Q: The target is a HypC/HybG/HupF family hydrogenase formation chaperone: MCLAIPGKIINIIGGKATVEYSGESRTAKIVTGHYKIGDYVIVQAGLVIEKVPQKQVRLWKNFLKSTAL
The starting binder is a nanobody: EVQLVESGGGLVQAGGSLRLFCAASGFPSGFFIWAWLRQAPGKRREWVADILDESKIDYADSVKDRFTISRDNAKNTVSLQMNSLKPEDTAIYFCARIDLEFTARLSRIVRATVYWGQGTQVTVSS

A model of the two together, with the target as the first chain:
Amino acid sequence: MCLAIPGKIINIIGGKATVEYSGESRTAKIVTGHYKIGDYVIVQAGLVIEKVPQKQVRLWKNFLKSTAL
Amino acid sequence: EVQLVESGGGLVQAGGSLRLFCAASGFPSGFFIWAWLRQAPGKRREWVADILDESKIDYADSVKDRFTISRDNAKNTVSLQMNSLKPEDTAIYFCARIDLEFTARLSRIVRATVYWGQGTQVTVSS
């Protein structure tokens, strides 16, 4: 199982996304799918693979709120 | 070793302001959410605010419009600006961080780790 750190799309020009990580940015090609600035994405082999689902992030925000007990 | 350290707590009169800071050290690069929680005497710990980035912030209704959460990725810190403080805001304030790990082939969360600070006391006198 390969683990990945999502990055944030901060710019899209000509089918290439600029993807921001902690302390650095990298470019990745968008071959298929629809992406916008602000999306968190998984990049593999220089390609944007998919978006991080907001439902999963919200689930973990809710989990954090529930551990406040 | 990973560590979260809060600072900025103290005693303040009602209507006053305080700014809390939380600094992280020893954490690997990652995808994570910062949060502030608080625990008043005799009460359960309650969530106050969380931030993924400047466009993805949530506040508890009781602090909305009075408190502002922000993060500084370069300094690896989160802060909480607390204005118009009320005696009801008296509590120990904890910073927390949830680190999320994803699979490379599917954007599924395979691990979540919650880290807690030791807390900083905020006392608001009437």
How does it sit on the target?

A: Every structure and change in binding here is a prediction, not a measurement. Numbering runs sequentially along each chain.

In CDR3, F102 and A104 pair backbones with target A4 and C2, while I98, L100 and A112 gather around W60 on the target's helix. CDR1's F31 rests against target P6, Y40 and V57. CDR2 supplies salt bridges, from D50 and D58 to target K61 and from D53 to target K8. Framework residues meet the target's C-terminal end.

Q: What's the likely effect of D50->Y + A104->G + L106->E?

A: Likely a loss in binding. The edits remove CDR2's acid facing target K61 and CDR3's methyl against target C2 and Q44, and put a negative charge near target E50. Any could hurt, but the variant has no reliable pose to show which.

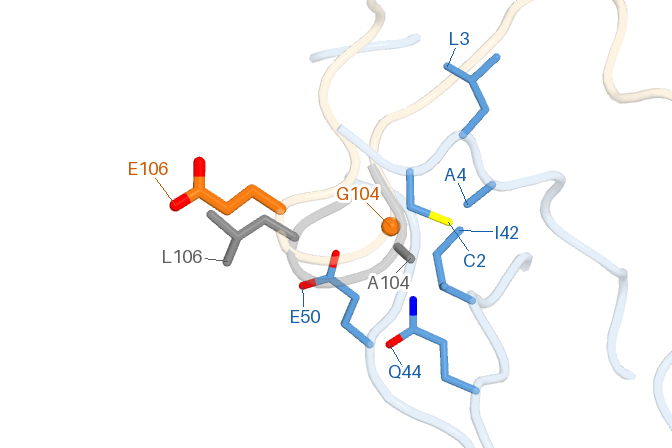
A104->G + L106->E, old side chains in gray and new in orange, with target C2, A4, Q44 and E50 in blue. Throughout, dashed lines are the polar contacts of just the one model drawn; the text counts only contacts that most of the models share.

Q: Where does R108->L land relative to the parent, the best design so far?

A: On par in predicted binding, so the parent stays. Either side chain at this CDR3 position only grazes target Q56, suggesting the charge matters little.

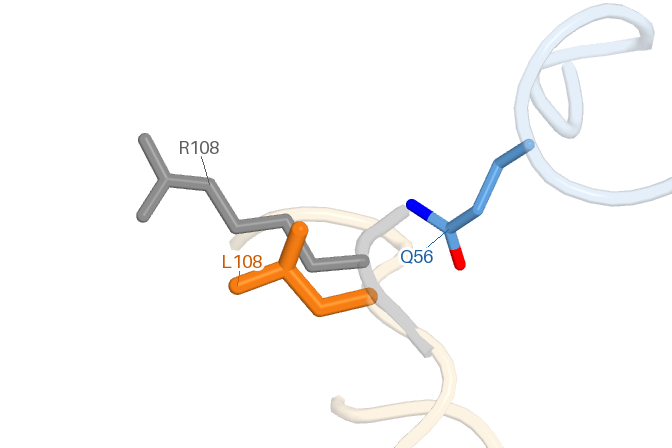
R108->L beside target Q56.

Q: Suppose someone swaps in I109->V. Is that an upgrade?

A: Yes, a predicted upgrade, and it becomes the parent. The shorter CDR3 side chain still leans on target Q56, though the backbone hydrogen bond to it goes. Binder K56 gains a bond to target G38's backbone, but these contacts don't clearly explain the gain.

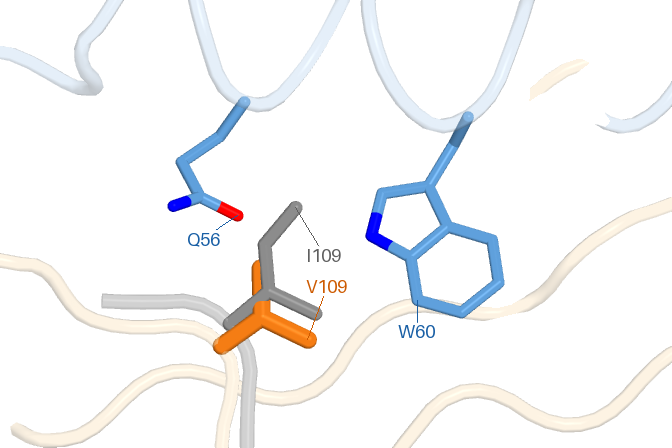
I109->V with target Q56 and W60.

Q: What's the likely effect of D53->L?

A: Likely a large loss in binding. This CDR2 aspartate forms a salt bridge with target K8 and a hydrogen bond with target Y40. Leucine can make neither, which probably explains the drop, though the variant's placement is uncertain.

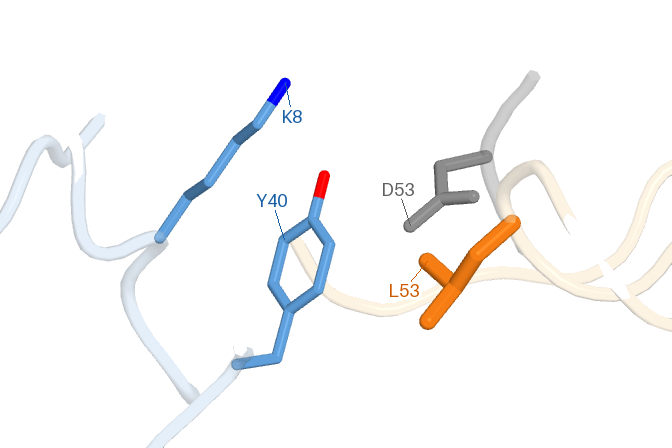
D53->L with target K8 and Y40.

Q: Where does F31->Y land relative to the parent?

A: Below it, as modelled. The CDR1 ring keeps target P6, Y40 and V57 and adds V52, but binder K56 and L106 lose backbone hydrogen bonds. The added hydroxyl may be poorly suited to this largely nonpolar patch.

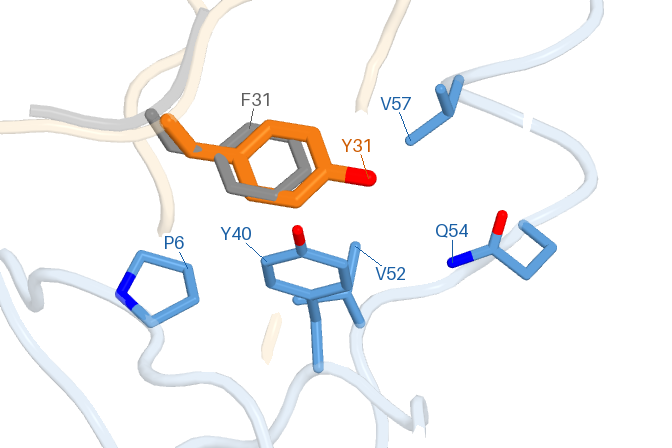
F31->Y among target P6, Y40, V52 and V57.

Q: Would swapping in S107->A be an upgrade?

A: Yes, an expected upgrade, and it joins V109 in the parent. This CDR3 residue trades contact with target E50 for V52, and binder L52 gains target V57. A methyl plausibly suits the nonpolar valine better than serine's hydroxyl does.

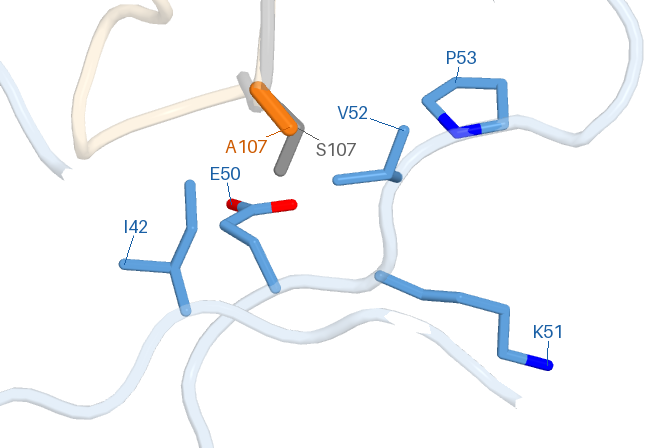
S107->A near target E50, K51 and V52.

Q: What's the likely effect of K56->D + L100->M + A104->P?

A: Likely a loss in binding. In CDR2, D56 exchanges the bond to target G38 for a salt bridge with target K61. In CDR3, M100 still meets target W60, while P104 touches more of the target but loses the backbone bond to its C2. That bond is a suspect, though this step cannot separate the edits.

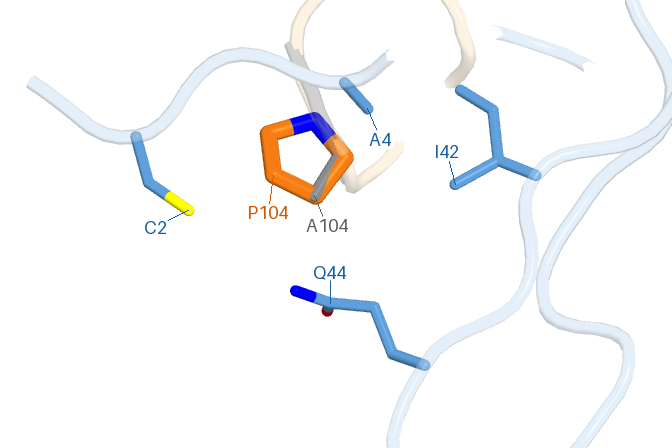
A104->P with target C2, A4, I42 and Q44.

Q: Where does F31->I + A104->M + R105->V land?

A: Far below the parent in the predictions, with no dependable pose. CDR1 loses its ring against target P6 and Y40, while CDR3 gains bulk beside target C2 and loses a charge near target E50. Poorer packing or crowding could be responsible.

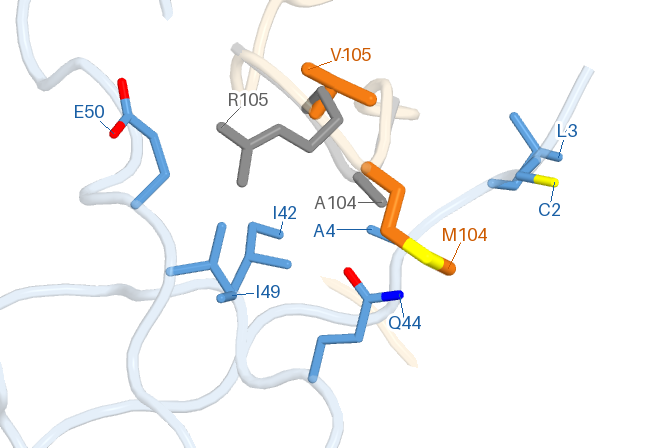
A104->M + R105->V near target C2, Q44, I49 and E50.

Q: Suppose someone swaps in I33->F + L52->Y + A112->T. An upgrade?

A: No, a large predicted downgrade. CDR1's residue 33 shifts from target K61 and L64 to V57 and W60. CDR2's residue 52 keeps target Y40 but loses V57, and CDR3's residue 112 now only skims target W60. All three grow, so together they may keep the helix from seating closely.

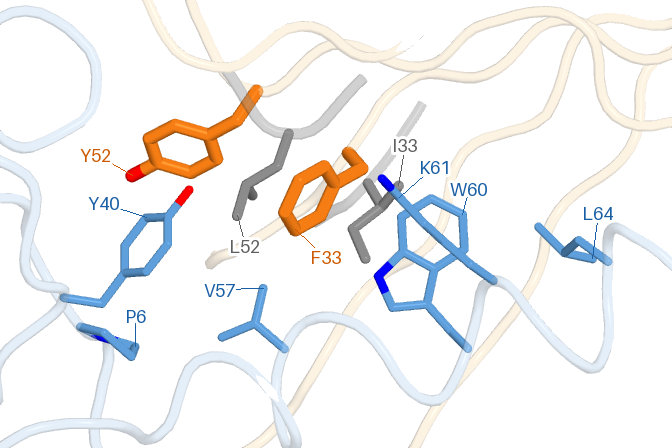
I33->F + L52->Y with target Y40, V57, W60, K61 and L64.

Q: What's the likely effect of K56->D + L106->G + R108->G?

A: Likely a loss in binding. D56 again trades target G38 for a salt bridge with K61. G106 keeps its backbone bond to target E50, and residue 108 has no lasting contact either way. However, binder A107 leaves target V52 and binder V109 leaves target W60, perhaps because two glycines loosen CDR3.

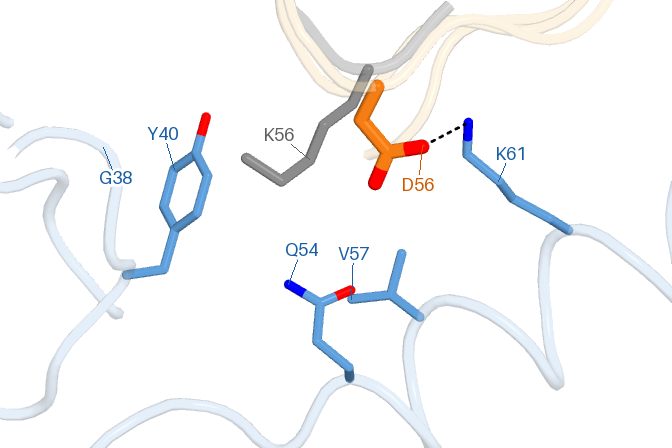
K56->D near target G38, Y40 and K61.

Q: Where does A104->P land on its own?

A: Below the parent in predicted binding. Proline adds contact with target A4 and Q44, but it has no amide hydrogen, and the backbone bond to target C2 disappears. Binder L106 also loses its bond to target E50. The extra packing apparently cannot repay those losses.

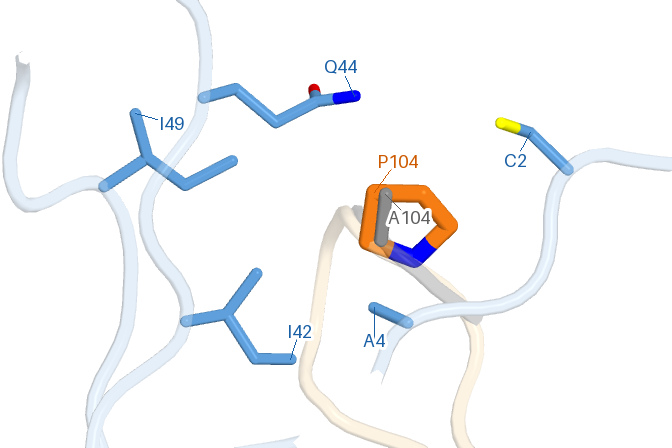
A104->P beside target C2, A4 and Q44.

Q: Would R105->K be an upgrade?

A: No, more of a wash as modelled, so R105 stays. Both residues offer a positive charge from CDR3 and only brush target E50.

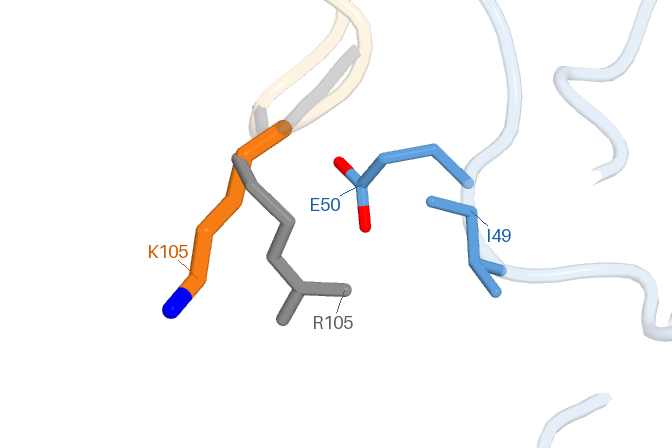
R105->K with target I49 and E50.

Q: What's the likely effect of W34->Y + T103->N + R108->T?

A: Likely a loss in binding. In CDR3, residue 103 goes from resting on target M1 to glancing contacts, and T108 just reaches target Q56. CDR1's residue 34 has no stable target contact either way, yet its neighbours I33 and A35 both lose target L64. W34 may support them, though no edit is isolated.

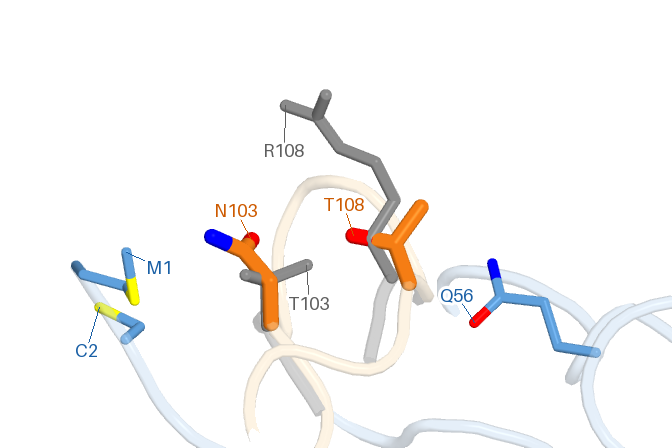
T103->N + R108->T with target M1, C2 and Q56.

Q: Where does L106->G alone land?

A: On par in the predictions, so the parent keeps L106. The bond to target E50 comes from the backbone and survives without the side chain. This suggests the earlier loss with G106 involves its companion edits.

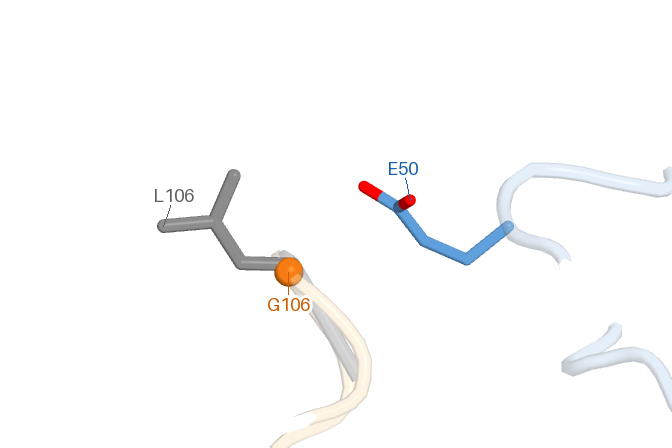
L106->G beside target E50.

Q: Suppose someone swaps in S29->D + I98->L + V114->L. Is that an upgrade?

A: Yes, a predicted upgrade, and all three enter the parent. In CDR3, L98 keeps target W60, F63 and L64, while L114 extends a light touch from target F63 to L64 and T67. CDR1's D29 grazes target S22 as well as I5. The leucines may fit the helix better, but the contacts change little and no single edit earns the credit.

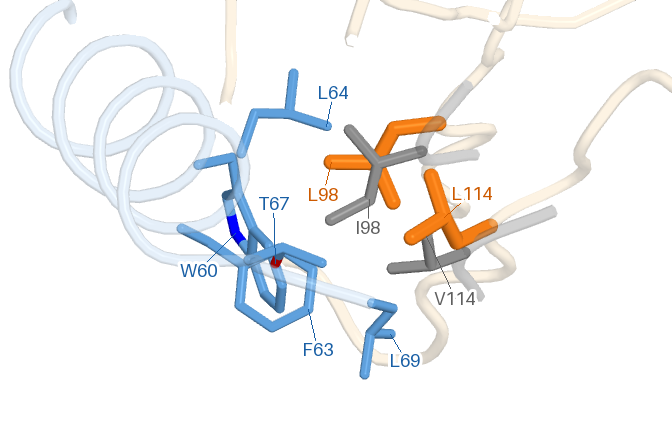
I98->L + V114->L with target W60, F63, L64 and T67.

Q: What's the likely effect of A107->S?

A: Likely a loss in binding. Restoring serine gives up the packing against target V52 and a backbone bond to target Q56, leaving only faint contacts. This agrees with the earlier preference for alanine here.

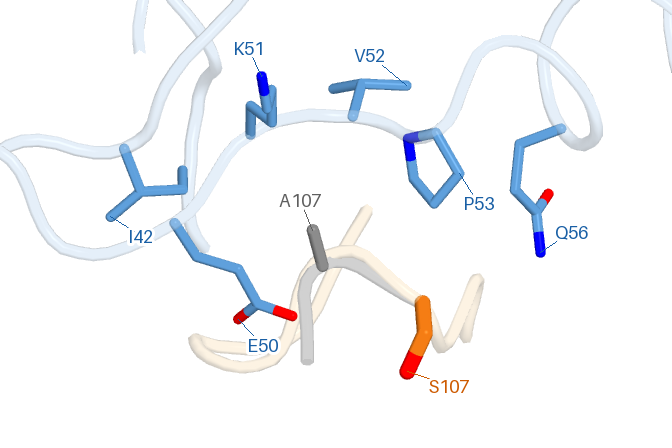
A107->S near target E50, V52 and Q56.

Q: Where does F32->S + I51->Q + E101->F land?

A: Below the parent, as computed. CDR3's residue 101 goes from brushing target L3 to lying against I5, but binder A104 loses both its bond and its packing with target C2. Residues 32 in CDR1 and 51 in CDR2 have little or no target contact before or after, so making them polar may instead disturb the binder's own packing.

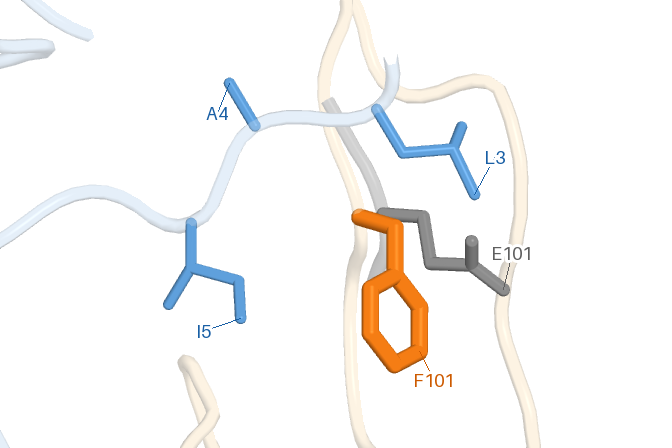
E101->F with target L3, A4 and I5.

Q: Which design is best overall?

A: The one carrying S29->D + I98->L + S107->A + I109->V + V114->L. It is predicted to bind far better than the start, with moderate confidence in the interface. Its sequence is: EVQLVESGGGLVQAGGSLRLFCAASGFPDGFFIWAWLRQAPGKRREWVADILDESKIDYADSVKDRFTISRDNAKNTVSLQMNSLKPEDTAIYFCARLDLEFTARLARVVRATLYWGQGTQVTVSS

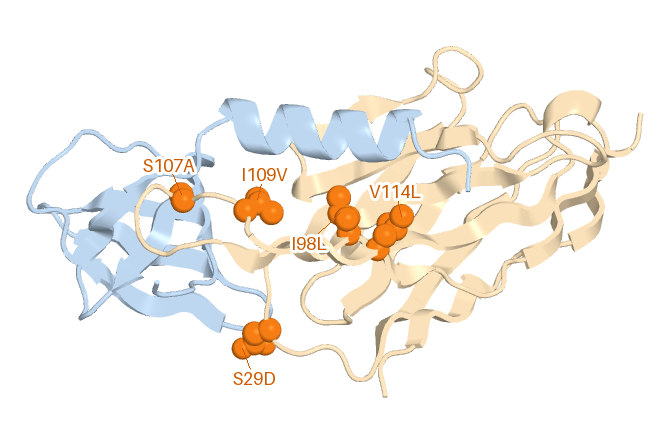
The whole final complex, target pale blue and binder pale orange, with side chains that differ from the start as orange spheres.

Q: What does this target want from a binder?

A: The predictions favor closely fitted nonpolar side chains on the target's W60, F63 and L64, supplied by binder I33, L98, L100, V109 and A112. They favor phenylalanine at binder 31 against target P6 and Y40, and alanine at binder 107 against target V52. Acids in CDR2 match the target's lysines, with binder D53 and E54 facing K8, and binder D50 and D58 facing K61. Binder F102 and A104 need backbones free to pair with the target's N-terminus.

Binder positions 105, 106 and 108 each tolerate the single edit tried. The predictions argue against a nonpolar residue at binder 53, proline at 104, an added hydroxyl at 31 or 107, and enlarging 33, 52 and 112 together.